The binder covered one face of a DUF2141 domain-containing protein from Puniceispirillum: a stretch of β-sheet with an exposed edge strand, bordered by loops rich in proline and hydrophobic residues. All structures and binding effects described here were computed, not measured.

Target sequence: MEQHLRFRTRLLIRIFLASTMVALATHYASAADLTIHVINENNSSGVAFISVQPASEANSFPRGKAIYNKKMAMIPHSKAKFTIKDIPSGAYAVSAFLDINNNQKLDMNLIGAPTEPYGFSNDARGLFGPPEFTDAAFIIKKDTMRNRHTIKIY

Starting binder, a 69-residue minibinder: QRVDDVEYFLDPDDPNYEERLRLLEEARKRLEKYGDDEGSPGWVSFRRAMARWERLARGEADDDDDEAA

Predicted starting complex, target first:
């Protein structure tokens, strides 16, 4: 009687652990690393605010929910890079601005356009507003273990 | 050179190398004062600014226009 109950409990634990291992392996097979190169073409130092948005947020780009946010120091006319680990395969876009006056705001003029340096992936720019997600989008692929994209802030 | 998991491309043979390192240190000190991830209003400000830019680009009025009319 007691031996039967302990056997059932041990079996349930093994089944649970095996299911966890399979889920983790499946997740790893679909993920890749993303390296973002940041180029500050502006003649100002500051803190760059960088956001990565998935295709599921395309209709709200660039103001949608980000999967990754980063702040980093930048100096005039400089280049830097960083790597984000374990991003699922799919389409993404990056937006960035450089806060040069320490107010943690993207300063805008009277017509609503940014007056501080900014940039988007693919060097995307909108004519009368921010660019569409599709113009800034790039694909993260598992088959290439090197996904590298450049953001120019100017 | 690596700082906070960021790799900066600075040339040690650049005659301005020390000045560029000084500028980078100053910018890093600004970054430290911005606080942690939860207290960074820059993300909120960015999203609000982008929403306003989209509205103005589409020719949509702000809510305040109803009161002025």
């Amino acid at each position: 009687m007691e031996q039967h109950l302990r056997f059932r409990t041990r079996l349930l634990i093994r089944i649970f652990l095996a299911s966890t291992m399979v889920a983790l392996a499946t997740h790893y097979a679909s993920a890749a690393d993303l390296t973002i190169h940041v180029i500050n073409e502006n003649n100002s130092s500051g803190v760059a605010f960088i956001s990565v948005q998935p295709a599921s947020e395309a209709n709200s780009f660039p103001r949608g929910k980000a999967i990754y946010n980063k702040k980093m120091a930048m100096i005039p006319h400089s280049k830097a890079k960083f790597t984000i680990k374990d991003i699922p395969s799919g389409a993404y876009a990056v937006s960035a601005f450089l806060d040069i006056n320490n107010n943690q705001k993207l300063d805008m003029n009277l017509i609503g356009a940014p007056t501080e340096p900014y940039g988007f992936s693919n060097d995307a720019r909108g004519l009368f507003g921010p660019p569409e997600f599709t113009d800034a989008a790039f694909i993260i692929k598992k088959d290439t273990m090197r996904n590298r994209h450049t953001i120019k802030i100017y | 050179q690596r700082v906070d998991d960021v790799e900066y491309f600075l040339d040690p043979d650049d005659p301005n190398y020390e000045e560029r390192l000084r500028l980078l240190e100053e910018a890093r000190k600004r970054l430290e004062k911005y606080g942690d991830d939860e207290g960074s209003p820059g993300w909120v400000s960015f999203r609000r600014a982008m929403a306003r830019w989209e509205r103005l680009a589409r020719g949509e009025a702000d809510d305040d226009d109803d009161e002025a009319a």

The binder's short strand paired with the target's edge at Lys79 and Lys81. Its first helix crossed target Ile75 and Ala73, and its second ran from target Phe49 towards Pro130. Each trial made replacements in the best binder so far, the parent sequence.

## Trial 1

The Asp5→Leu/Leu31→Ile/Ser40→Ala variant's predicted affinity was far lower than the parent's. Binder Leu31 had rested on target Val47, Lys71 and Met72, and alanine could not keep Ser40's hydrogen bond to target Gln104. The variant could not be placed reliably, so the cause remained uncertain.

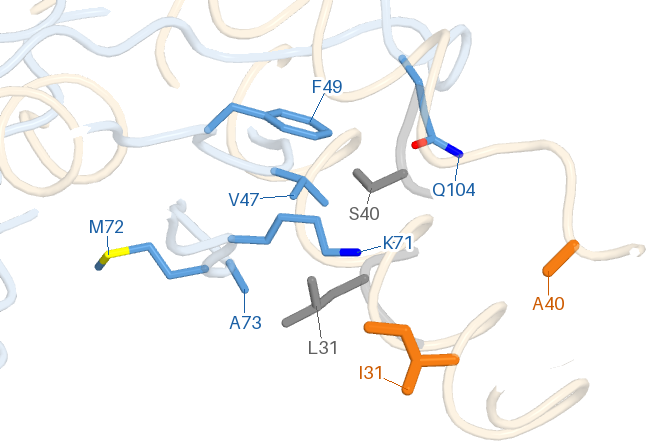
Leu31→Ile and Ser40→Ala on the parent's pose near target Val47, Lys71 and Gln104, with old side chains gray, new ones orange and target residues blue. The close-ups each come from a single predicted structure, whose polar contacts are dashed; the text follows the consensus of the predictions, so the two can differ.

## Trial 2

Carrying Arg20→Phe/Ala51→Arg, the binder formed a far weaker predicted interaction, with no dependable pose. Phenylalanine cannot reproduce Arg20's hydrogen bonds to the backbone of target Pro76 and His77, and the new arginine may have repelled target Arg63.

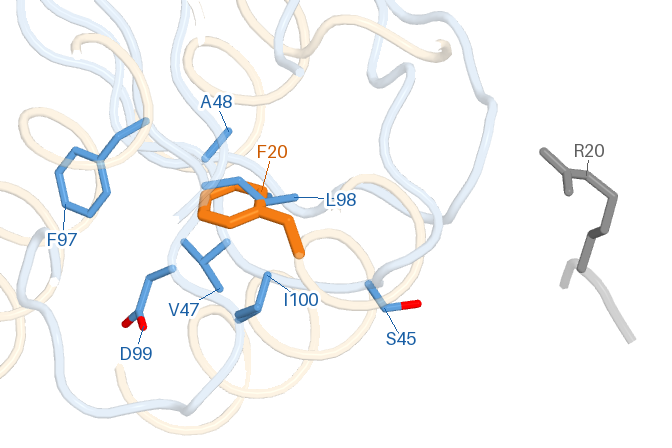
Arg20→Phe on the parent's pose, with target Ser45, Val47 and Phe97.

## Trial 3

Following Val6→Leu/Phe9→Tyr/Arg47→Lys, predicted binding was essentially unaltered, and the parent stayed. Leucine reached beyond target Met72 to Lys70 and Phe82. Tyrosine and lysine kept their predecessors' contacts, as chemically similar residues often do.

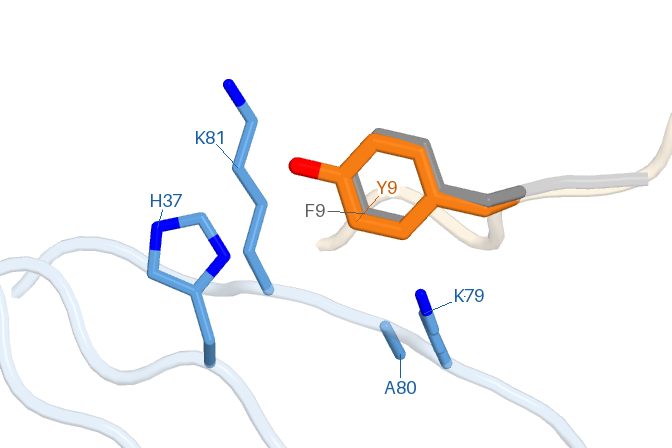
Phe9→Tyr beside target Lys79, Ala80 and Lys81.

## Trial 4

Val3→Ile/Leu31→Ala/Trp43→Phe was predicted to bind tighter and became the parent sequence. Phenylalanine kept tryptophan's contacts with target Phe49, Ile50, Asn69 and Lys70 but left Lys71, while alanine touched only target Val47. Binder Phe46 gained target Phe120. Smaller side chains perhaps let the helices settle better.

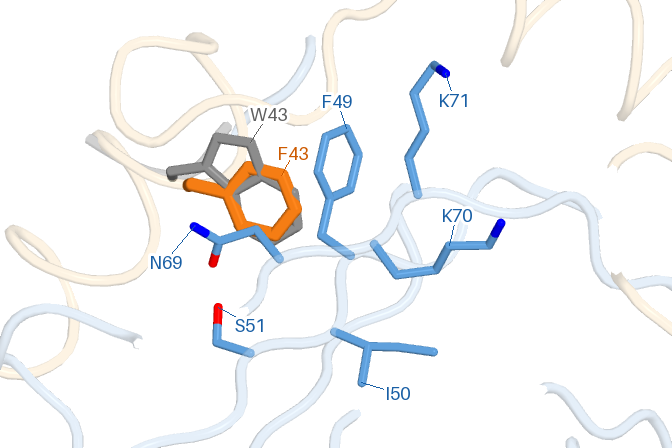
Trp43→Phe beside target Phe49, Ile50 and Asn69.

## Trial 5

The Ile3→Val/Leu23→Arg/Ala31→Leu variant's computed affinity was about the same, so it was not adopted. Leucine recovered target Lys71 and Met72, arginine hydrogen-bonded to target Ser45, and valine met target Tyr68, Phe82 and Ile84. Losses elsewhere, including binder Arg20's bond to target His77, may have offset these additions.

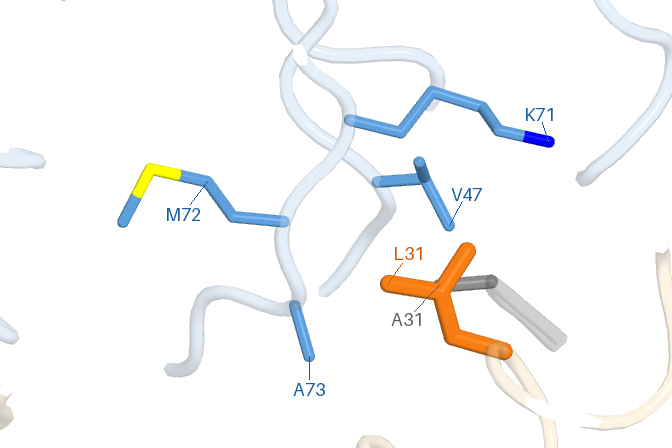
Ala31→Leu near target Val47, Lys71 and Met72.

## Trial 6

Carrying Gly42→Leu/Ala49→Val, the binder formed a weaker modelled interaction. Leucine pressed on target Phe49 and Phe97, which glycine had only grazed, while valine kept alanine's partners. Binder Pro41 and Phe43 lost contacts, suggesting that the added bulk displaced the helix.

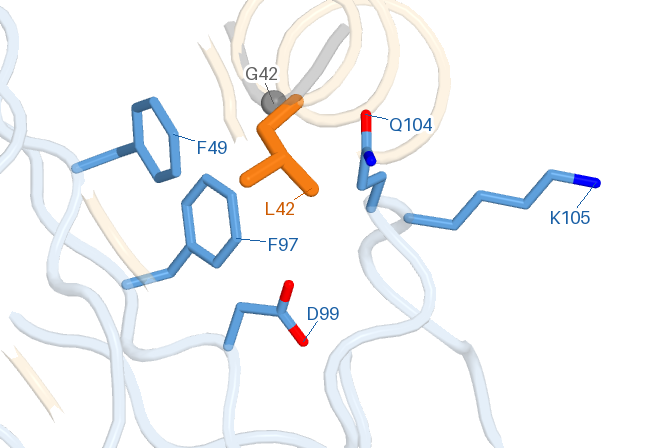
Gly42→Leu against target Phe49, Phe97 and Gln104.

## Trial 7

Following Glu7→Ile/Leu10→Ala/Glu32→Arg, predicted binding was sharply reduced, and no trustworthy pose emerged. Isoleucine could not form Glu7's salt bridge with target Lys81, a plausible cause. The other two positions had made little target contact, though they might have supported the binder's fold.

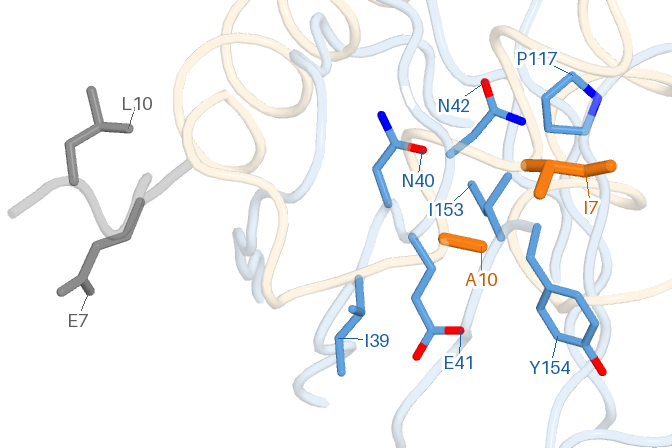
Glu7→Ile and Leu10→Ala on the parent's pose, with target Ile39, Asn40 and Tyr154.

## Trial 8

Phe9→Ala/Arg47→Tyr was predicted to bind more weakly. Alanine preserved the backbone pairing with target Lys79 but lost the ring's packing on Ala80 and Lys81. Tyrosine still touched target Arg63, while neighbouring binder Phe46 lost target Pro62 and Phe120. Either replacement could have been responsible.

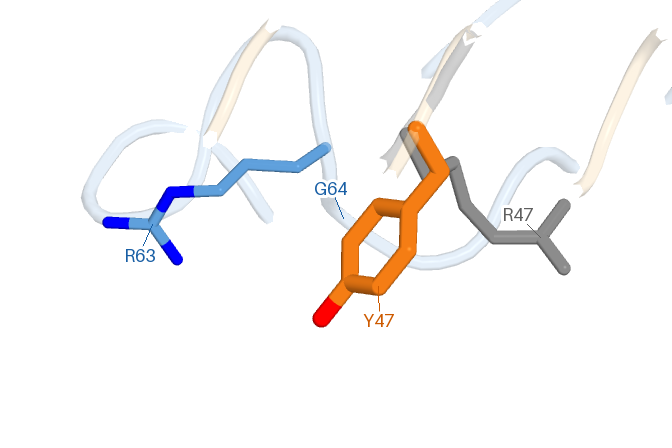
Arg47→Tyr beside target Arg63 and Gly64.

## Trial 9

The Phe46→Gln/Arg47→Trp/Ala57→Ser variant's predicted affinity was lower. Phe46 had sat among target Pro62, Ser95, Phe97, Leu106 and Phe120; glutamine retained only Phe97, probably suiting this largely nonpolar hollow poorly. Tryptophan also left target Arg63, whereas serine stayed on target Phe128.

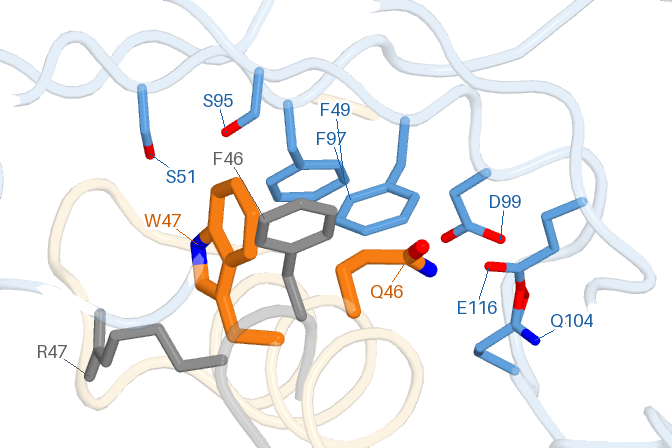
Phe46→Gln and Arg47→Trp near target Ser51, Ser95 and Phe97.

## Trial 10

Carrying Val6→Pro/Tyr34→Leu, the binder formed a stronger predicted interaction and became the parent sequence. Leucine kept tyrosine's packing on target Val47, Phe49, Lys71 and Gln104, giving up the hydrogen bond to Asp99. Proline added target Lys70 and may have stiffened the binder's N-terminal loop, where Arg2 now paired with the backbone of target Lys85.

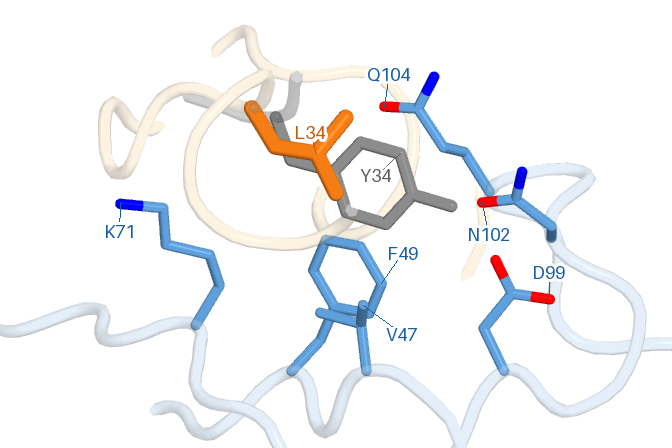
Tyr34→Leu among target Val47, Phe49, Asp99 and Gln104.

## Trial 11

Following Gln1→Tyr/Ala27→Val/Leu56→Val, computed binding was greatly reduced. Tyrosine touched target Ile84 but lost glutamine's hydrogen bonds to target Tyr68 and Asp86. Valine at 27 added target Gly46, and valine at 56 packed on target Ile111 and Gly112. The lost bonds may have mattered, but hardly explained so large a drop.

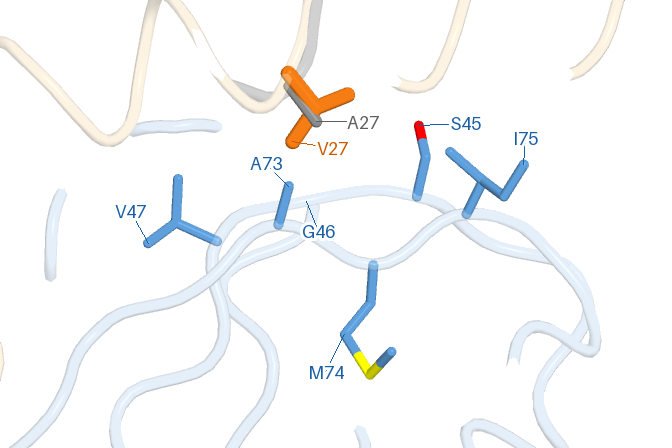
Ala27→Val beside target Gly46 and Ala73.

## Trial 12

Leu23→Glu/Ala27→Thr/Gly42→Ala was predicted to bind tighter and became the parent sequence. Glutamate hydrogen-bonded to target Ser45 while retaining Ile75, and threonine touched target Gly46 and Ala73, as valine had. Alanine, which favors helices, packed on target Phe49, Phe97 and Gln104, apparently filling a small gap. Their separate contributions were unresolved.

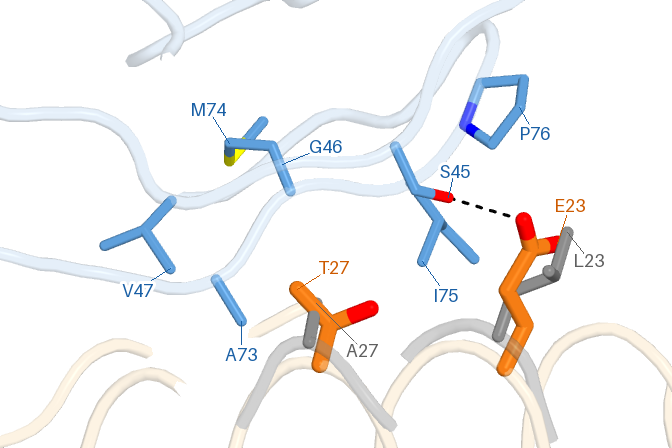
Ala27→Thr and Leu23→Glu near target Ser45, Gly46, Ala73 and Ile75.

## Trial 13

The Gln1→Met/Arg47→Glu variant's predicted affinity was far lower. Methionine still touched target Tyr68, and glutamate touched target Arg63 without forming a salt bridge. Binder Asp4 and Leu34 lost hydrogen bonds to target Lys70 and Lys71, but other contacts appeared there, leaving the decline largely unexplained.

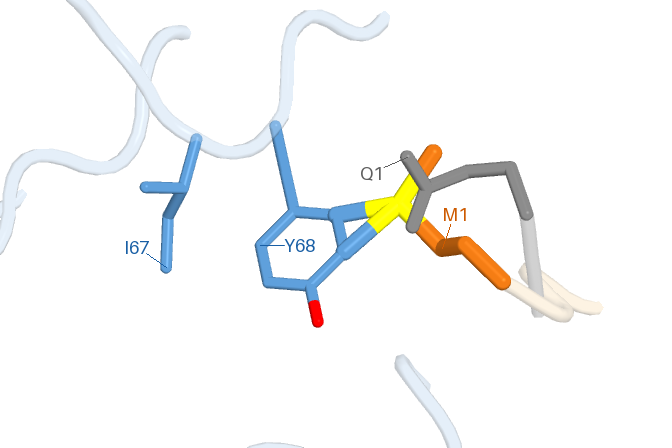
Gln1→Met beside target Ile67 and Tyr68.

## Trial 14

Carrying Arg20→Gln/Ala42→Glu, the binder formed a weaker modelled interaction. Glutamine lost arginine's hydrogen bond to the backbone of target Pro76. Glutamate kept alanine's contacts but brought its negative charge close to target Asp99, probably causing repulsion.

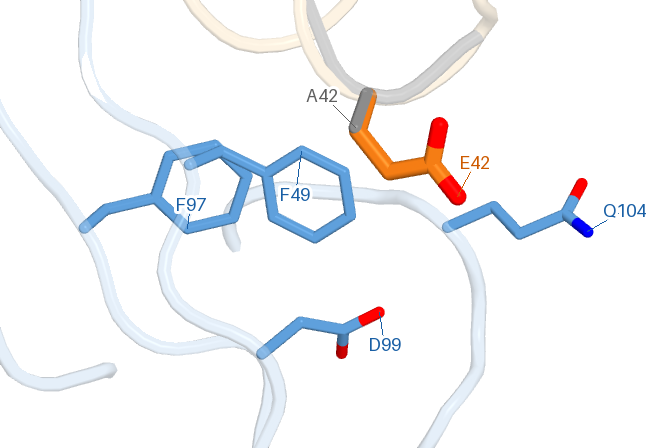
Ala42→Glu near target Phe49, Phe97 and Asp99.

## Trial 15

Following Ala49→Tyr/Arg52→Lys/Trp53→Tyr, predicted binding was much reduced. At 53, tyrosine lost tryptophan's contacts with target Met108, Gly112 and Tyr118. Tyrosine at 49 reached into the same patch, and lysine made no lasting contact. Two smaller rings apparently could not stand in for tryptophan's broad one.

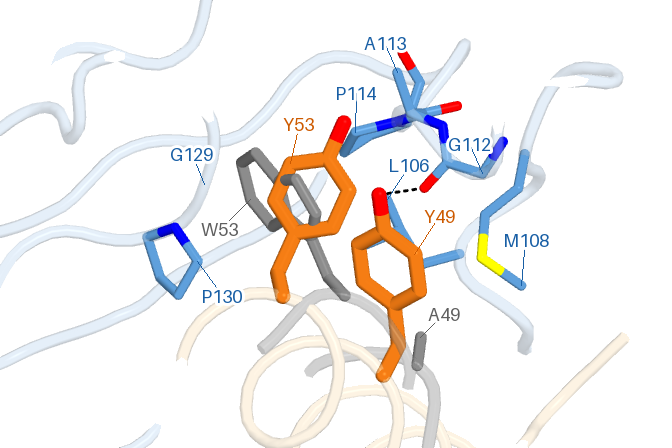
Trp53→Tyr and Ala49→Tyr among target Met108, Ala113, Pro114 and Pro130.

## Trial 16

Leu10→Asp/Ser45→Asn/Phe46→Ser was predicted to bind more weakly. Serine at 46, like glutamine earlier, held only target Phe97, probably leaving the hollow underfilled. Asparagine shifted a hydrogen bond from the backbone of target Leu106 to that of Gln104, and aspartate made no steady contact.

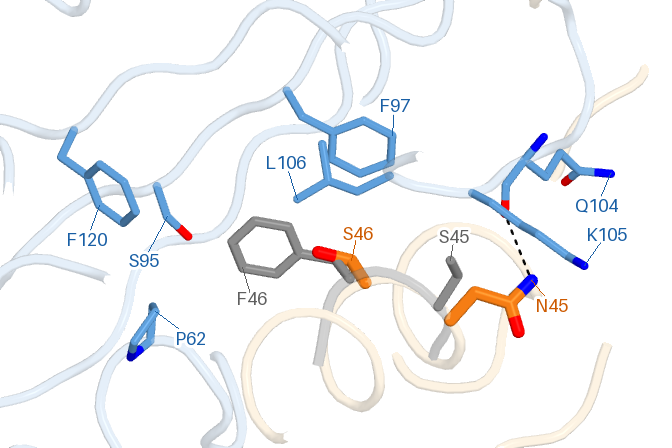
Phe46→Ser and Ser45→Asn near target Phe97, Gln104 and Leu106.

## What this target wants

The best design came from trial 12 and was predicted to bind far better than the start. It carried Val3→Ile/Val6→Pro/Leu23→Glu/Ala27→Thr/Leu31→Ala/Tyr34→Leu/Gly42→Ala/Trp43→Phe.

Final binder: QRIDDPEYFLDPDDPNYEERLRELEETRKRAEKLGDDEGSPAFVSFRRAMARWERLARGEADDDDDEAA

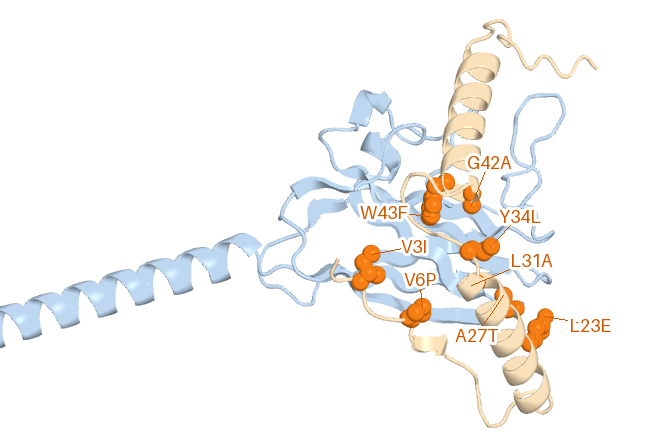
The final complex, with the target pale blue, the binder pale orange and side chains that differ from the start as orange spheres.

Because replacements always came in groups, single-position preferences remain inferences. The predictions favored a second helix anchored by aromatic residues: Phe43 on target Phe49, Phe46 in the hollow by target Phe97 and Leu106, and Trp53 between target Met108 and Pro130. Beside these, they favored alanine at binder positions 42 and 49, and arginine or lysine at 47.

Along the target's edge, they favored backbone pairing supported by binder Glu7 and an aromatic ring at 9. Binder Arg20 and Glu23 supplied hydrogen bonds to target Pro76 and Ser45, and Leu34 provided nonpolar packing on target Val47.

The predictions argued against small or polar residues at binder position 46, a smaller ring at 53, bulk at 42 or 49, and negative charge near target Asp99. They also discouraged adding contacts at the expense of those already holding the helices in place.